Mutations in a minibinder directed at a tail assembly chaperone

A phenylalanine on a strand supplies the only aromatic ring at this site on the target, a tail assembly chaperone. Isoleucines extend the nonpolar surface, and polar and charged residues border it. The 64-residue binder approaches mainly with its second and third helices. All structures here are modelled, and every binding effect is a prediction drawn from them, not a measurement.

Target sequence: MTAAAQNDIIAQARRRYLAANPLRINSAPTVDIASGKPGEPFRIPNIGDMQIIGCKLGMEYLAICHDDDAVQEWINTAMAIMKDPGLLGILFANVFRGVNVVIGNMIEGAGARTRMQQLAAEAWSRDFSEPFPSEDDDTADYAPETEPW

Starting binder sequence: MIKRIVKSLLKDEEDQELIVKVVESYLKSSGESEDSVSEDLVRDIAFAVIIYYSGKGRKFEFKD

Modelled complex:
């Protein structure tokens, strides 16, 4: 089975799920701040449905993240599902919640947690936009500088 | 639970009261009770409500 054929199988399963389980729309009462009286109802996707779809999208991402074209298709799909880009952040929060246990277990199983922590600290300590200051390329000490938090 | 979560997100008490009220309204309209829903669900609903009012021009101050 080629990687492209496997990606197609996954995408077809996603399409079948979304067709059979359309994202429900809820209407919630609001309050008019100025008057304290009932405001316009706001219509949003069912948040529980978004959480489930987010988790499924997260598992899909893990399977396809090695393929740049599949990742772009995945991003386009997530954006199309929401229809309201203001809520896309909530969908992506649930993508991360859906994959956290799997990724965490894989990192623990590989004995790589300390390595991942070191990489993250290095990433926040480096200036990726730094021009080439030749004067510190052989003497630079990127000891992490911790801001008080 | 709802008050605790909203309080952890927002600095201003009036903002907290507004968001709590609408989150409770949303759960009631969905047939859910506070006892039957996860903290993640409440947090996501709270953010959706915050986004709604932000689109109406209200500015929220978030806690660190």
């Amino acid at each position: 089975m080629t990687a492209a054929a496997q990606n197609d199988i996954i995408a077809q399963a996603r399409r079948r799920y979304l067709a059979a389980n359309p994202l429900r729309i809820n209407s919630a009462p609001t309050v008019d701040i100025a008057s304290g009286k009932p405001g316009e109802p706001f219509r949003i996707p069912n948040i529980g449905d978004m959480q489930i779809i987010g988790c499924k999208l997260g598992m899909e991402y893990l399977a396809i993240c090695h393929d740049d074209d599949a990742v772009q298709e995945w991003i386009n799909t997530a954006m199309a599902i929401m229809k309201d880009p203001g809520l896309l952040g909530i969908l992506f929060a649930n993508v991360f919640r859906g994959v956290n246990v799997v990724i965490g277990n894989m990192i623990e199983g590989a004995g790589a947690r300390t390595r991942m922590q070191q990489l993250a600290a290095e990433a926040w300590s480096r200036d990726f936009s730094e021009p080439f200051p030749s004067e510190d390329d052989d003497t630079a000490d990127y000891a992490p500088e911790t801001e008080p938090w | 639970m709802i008050k605790r979560i909203v309080k952890s997100l927002l600095k201003d008490e009036e903002d907290q009261e507004l968001i709590v009220k609408v989150v409770e309204s949303y759960l009631k309209s969905s047939g859910e009770s506070e006892d039957s829903v996860s903290e993640d669900l409440v947090r996501d609903i709270a953010f959706a409500v915050i986004i709604y009012y932000s689109g109406k021009g209200r500015k929220f101050e978030f806690k660190d």

Round 1. L18F and Y53I alter helices 2 and 3. Binder Leu18 grazes target Val31, while binder Tyr53 hydrogen-bonds to that residue's backbone and rests against target Ile33. With both in place, the binder is predicted to underperform the starting design, which is retained. No reliable bound arrangement emerges, so contacts cannot explain the result or implicate either mutation.

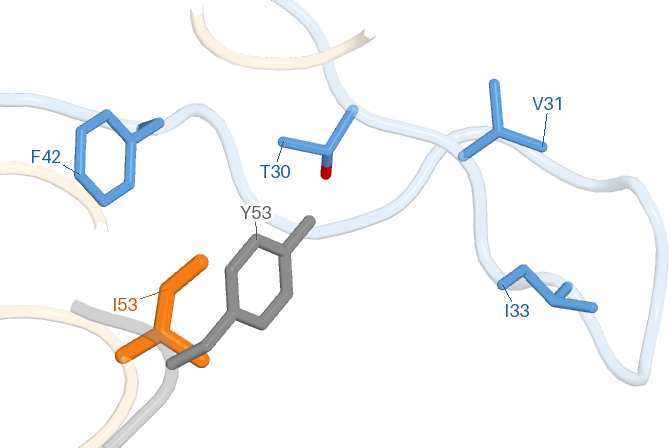
Y53I near target Val31 and Ile33, with the old side chain gray, the new one orange and target residues blue. In every panel, a dashed line is a polar contact in that particular model; some don't hold up in repeat predictions, and the text doesn't count them.

Round 2. S30I in helix 2 accompanies L41Y, G55R and K56Q in helix 3. Binder Ser30 hydrogen-bonds to target Asn26, binder Leu41 touches target Ile47 and Gln51, and the other two lack lasting contacts. This variant may well bind more tightly than the starting design, according to the prediction, and all four mutations carry forward. Binder Arg55 forms a salt bridge with target Asp84, while Ile30 only brushes target Asn26 and Tyr41 still meets target Ile47. The new charge pair plausibly helps, but its contribution is not isolated.

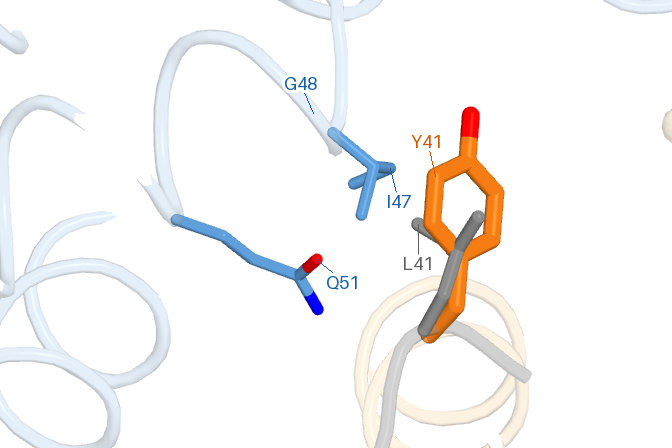
L41Y beside target Ile47, Gly48 and Gln51.

Round 3. R55K exchanges the binder arginine paired with target Asp84 for another cation. The call for R55K is that predicted binding is flat, so arginine stays. Lysine makes the same salt bridge, suggesting that either long, positive side chain suits this acidic loop residue.

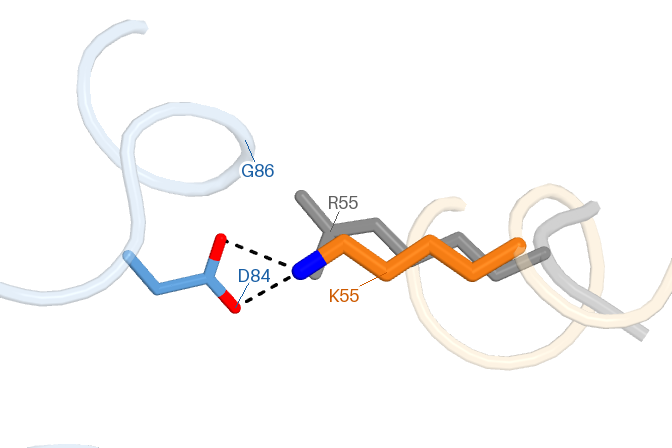
R55K beside target Asp84 and Gly86.

Round 4. K21L replaces a helix 2 lysine lying against target Val31. If it is engineered into the binder, the target is expected to find an essentially unchanged partner, and Lys21 remains. Leucine also touches target Val31; the hydrocarbon stretch of lysine may already provide what this contact needs.

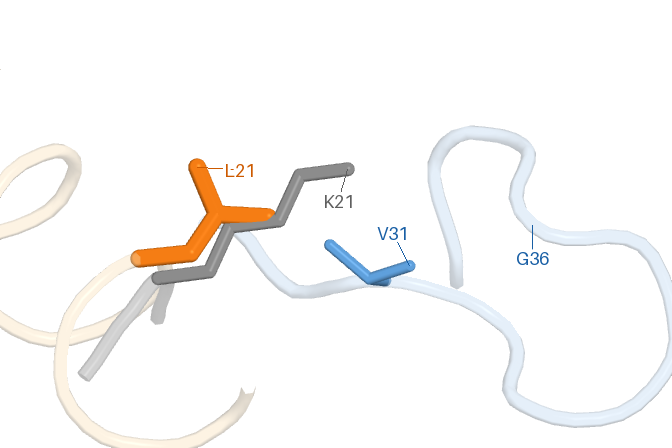
K21L with target Val31 and Gly36.

Round 5. I45V trims one carbon from a helix 3 side chain touching target Ile47. Incorporating it is predicted to leave affinity about the same, and Ile45 is kept. Valine still reaches target Ile47, so the extra carbon appears dispensable here.

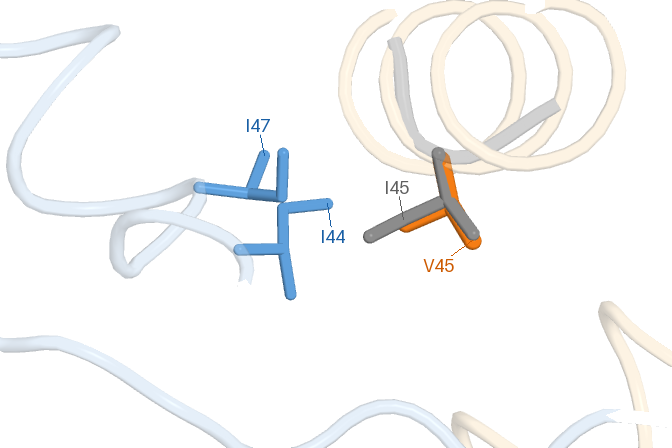
I45V near target Ile44 and Ile47.

Round 6. S29E lengthens and charges a helix 2 residue that meets target Pro29. With S29E in place, modelled binding roughly matches the best design so far, and the mutation is set aside. Glutamate touches target Ala28 as well as Pro29, but neither offers a complementary charge, which may explain the lack of benefit.

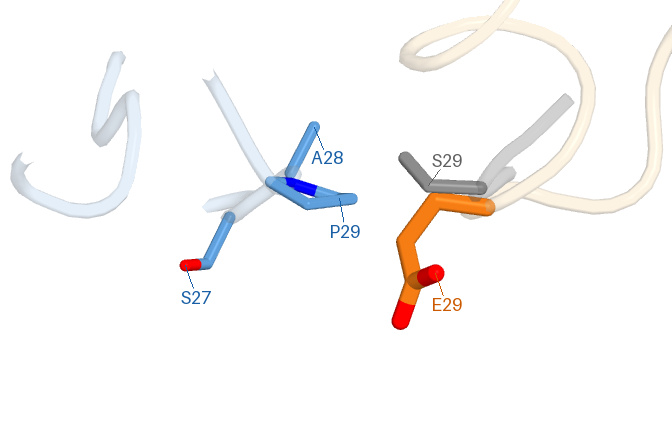
S29E alongside target Ser27, Ala28 and Pro29.

Round 7. S25R changes another helix 2 serine resting on target Pro29. Taken alone, this variant is predicted to bind about as tightly as the best design so far, and Ser25 stays. Arginine preserves the contact, and binder Tyr26 now also reaches the proline. Further contact with this loop apparently adds little.

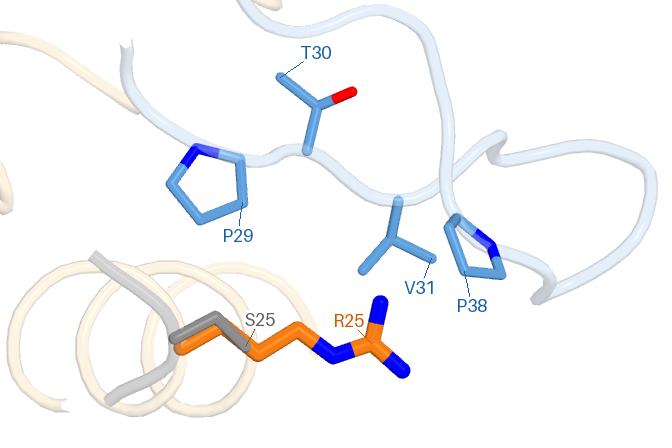
S25R near target Pro29, Thr30 and Val31.

Round 8. Y41I and D44W alter adjacent turns of helix 3. Binder Tyr41 touches target Ile47. Binder Asp44 contacts target Ile47 and Ile90, hydrogen-bonds to Gln51 and Asn94, and forms a salt bridge with Arg97. The call for this pair is that predicted binding is sharply down, and both are discarded. The binder cannot be placed with confidence, leaving its new contacts unknown. Tryptophan probably disrupts the aspartate's polar network, although Y41I may contribute.

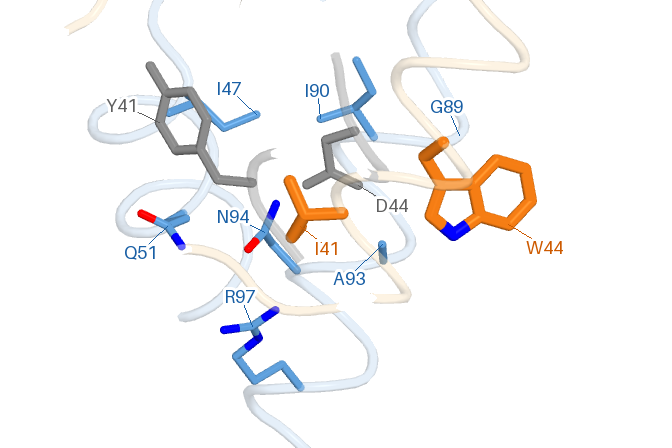
D44W and Y41I among target Ile47, Gln51, Ile90, Asn94 and Arg97.

Round 9. D40W replaces a helix 3 aspartate whose side chain pairs with target Arg97 and whose backbone hydrogen-bonds to target Gln51. If it is introduced, the target is expected to find a looser partner, so Asp40 remains. Tryptophan keeps the backbone bond and still lies against the arginine, but the salt bridge disappears. Charge thus seems more useful here than bulk.

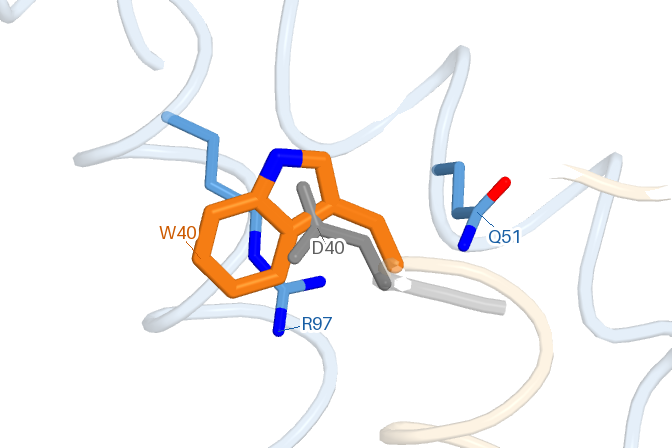
D40W beside target Gln51 and Arg97.

Round 10. V49A and Y52H shrink two helix 3 residues that contact target Phe42; the tyrosine also touches target Thr30 and hydrogen-bonds to the backbone of target Glu40. Incorporating both is predicted to boost affinity greatly, and they carry forward. Both still meet Phe42, and binder His52 keeps the backbone bond while settling against Glu40. Elsewhere, binder Val22 gains contact with target Phe42, and binder Tyr26 recovers the packing and backbone hydrogen bond with target Ile47 that it lost in round 2. Binder Lys21, Ile45 and Tyr53 give up contacts. Smaller side chains may let the helices seat better, though neither mutation can be credited alone.

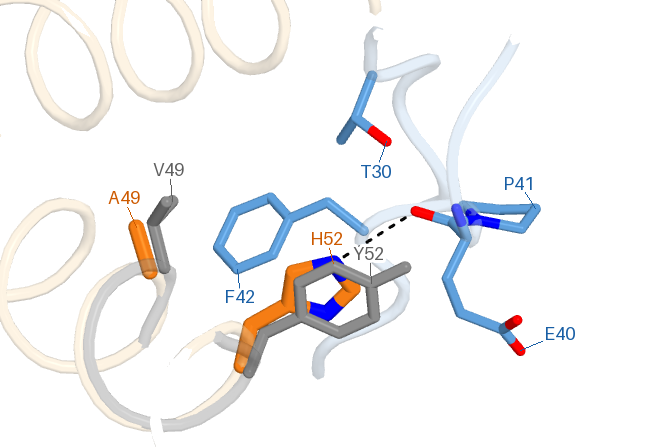
Y52H and V49A near target Thr30, Glu40 and Phe42.

Round 11. S25W replaces the helix 2 serine now hydrogen-bonded to the backbone of target Pro29, and F47V shrinks a helix 3 residue touching target Ile90. With both in place, the binder is predicted to underperform the best design so far, and neither is kept. Tryptophan spreads over target Pro29, Thr30 and Val31 without the hydrogen bond, while valine still meets Ile90. Binder Tyr26 loses its hold on target Ile47, and binder Arg43 approaches the like-charged target Arg97. These costs may outweigh the broader loop contact.

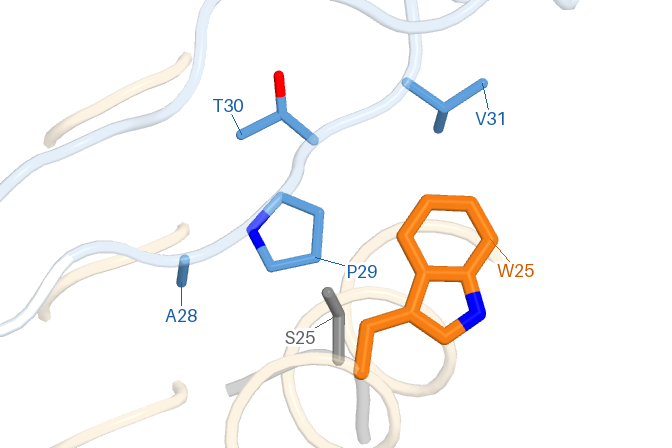
S25W alongside target Pro29, Thr30 and Val31.

Round 12. R55P substitutes proline for the helix 3 arginine paired with target Asp84. Taken alone, this variant is predicted to bind far less tightly than the best design so far, and it is dropped. Proline makes no lasting target contact. The missing salt bridge probably matters, and proline, lacking a backbone amide hydrogen, may also distort the helix.

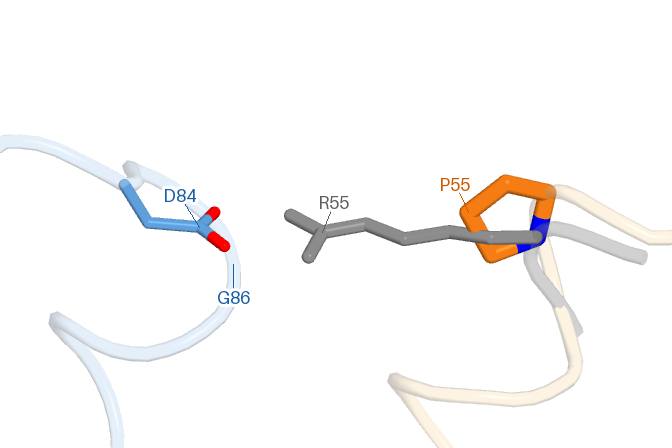
R55P near target Asp84 and Gly86.

Round 13. I30Y and Y41W enlarge binder residues touching target Asn26 and Ile47, respectively. The call for the pair is that computed binding is down, so neither carries forward. Binder Tyr30 adds a hydrogen bond to the backbone of target Ser27. Binder Trp41 covers target Ile47, Gly48 and Gln51 and hydrogen-bonds to the last, which loses its bond to binder Asp44. With so much added contact, the decline has no clear explanation.

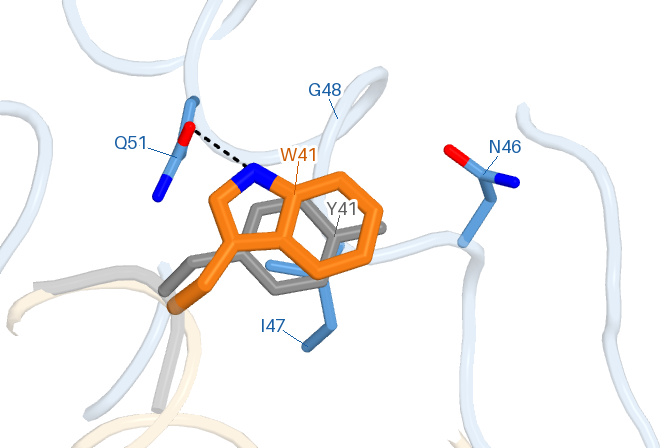
Y41W beside target Ile47, Gly48 and Gln51.

Round 14. Y41Q puts a flexible amide in place of the helix 3 ring resting on target Ile47. If it is engineered in, the target is expected to find a tighter partner, and the mutation is adopted. Binder Gln41 touches target Ile47 and hydrogen-bonds to Gln51, and binder Ile45 regains contact with Ile47. Hydrogen bonds from binder Tyr26 to target Asn26 and binder Asp44 to target Gln51 are lost. Because tryptophan also bonds to Gln51 in round 13, glutamine's slimmer shape may matter, though I30Y clouds that comparison.

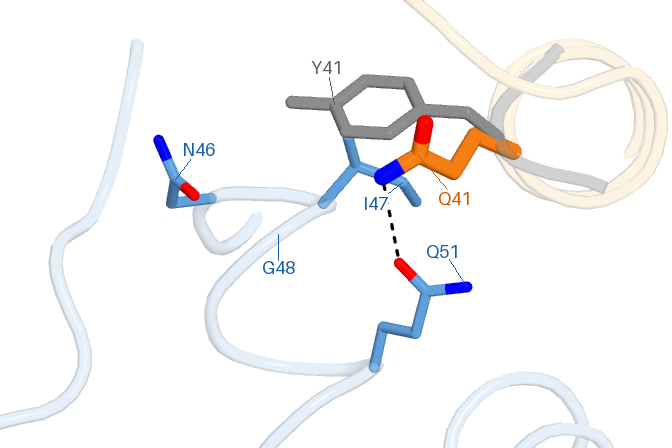
Y41Q beside target Ile47, Gly48 and Gln51.

Round 15. V22Y enlarges a helix 2 residue touching target Phe42, while D44L removes the binder carboxylate engaging target Asn94 and Arg97. Incorporating both is predicted to reduce affinity greatly, and they are rejected. Tyrosine reaches target Thr30 and Phe42, and leucine meets target Ile47, Ile90 and Ala93. Losing the aspartate's hydrogen bond and salt bridge is a likely cause, consistent with round 8, but neither round changes Asp44 alone.

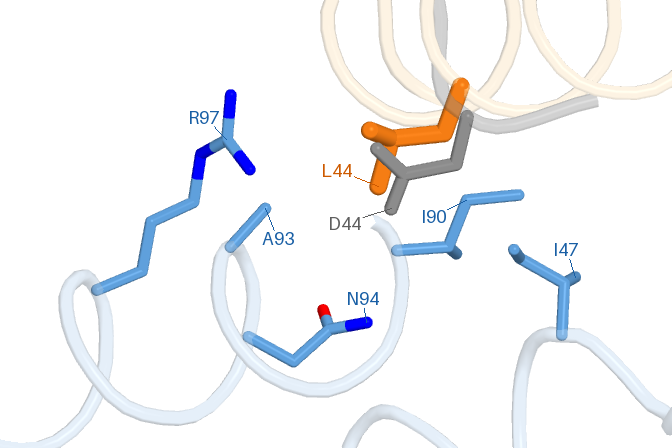
D44L among target Ile47, Ile90, Ala93, Asn94 and Arg97.

Round 16. A48W replaces a helix 3 alanine nestled against target Phe42 and Ile44. With A48W in place, modelled binding falls far short of the best design so far, and Ala48 stays. Tryptophan additionally reaches target Leu87 and Ile90, while binder Tyr26 loses contact with target Ala28. The large ring may prevent close seating.

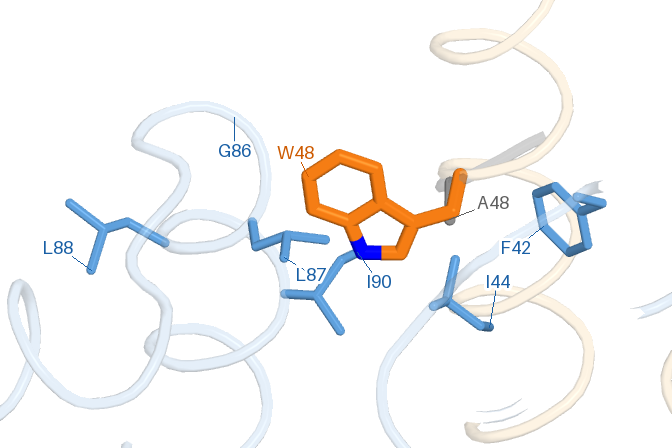
A48W among target Phe42, Ile44, Leu87 and Ile90.

The best design overall comes from round 14 and carries S30I, L41Q, V49A, Y52H, G55R and K56Q. It is predicted to bind far better than the starting design, and its interface is modelled with confidence.

Final binder sequence: MIKRIVKSLLKDEEDQELIVKVVESYLKSIGESEDSVSEDQVRDIAFAAIIHYSRQGRKFEFKD

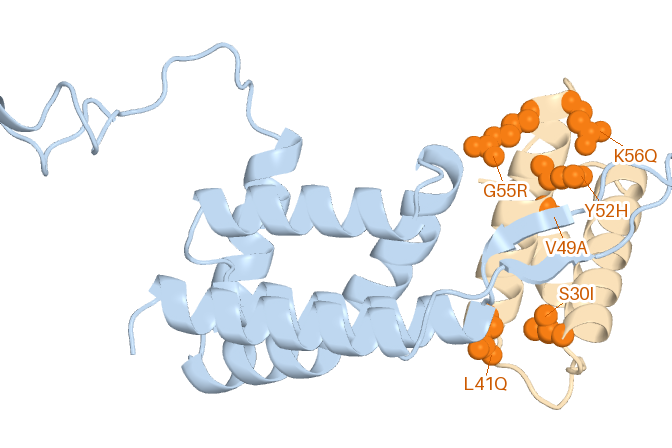
The final complex, with the target pale blue, the binder pale orange and side chains differing from the start as orange spheres.

The predictions favor a binder that covers target Phe42, Ile44 and Ile47 closely, using binder Tyr26, aliphatic residues at positions 22 and 45, alanine at 48, and Ala49 together with His52. Around this core, they favor binder aspartates at 40 and 44 facing target Arg97, glutamine at 41 facing target Gln51, and arginine or lysine at 55 facing target Asp84. They disfavor tryptophan at 40 or 48, proline at 55, and combinations that make position 44 hydrophobic. Larger side chains near target Pro29 bring no predicted gain.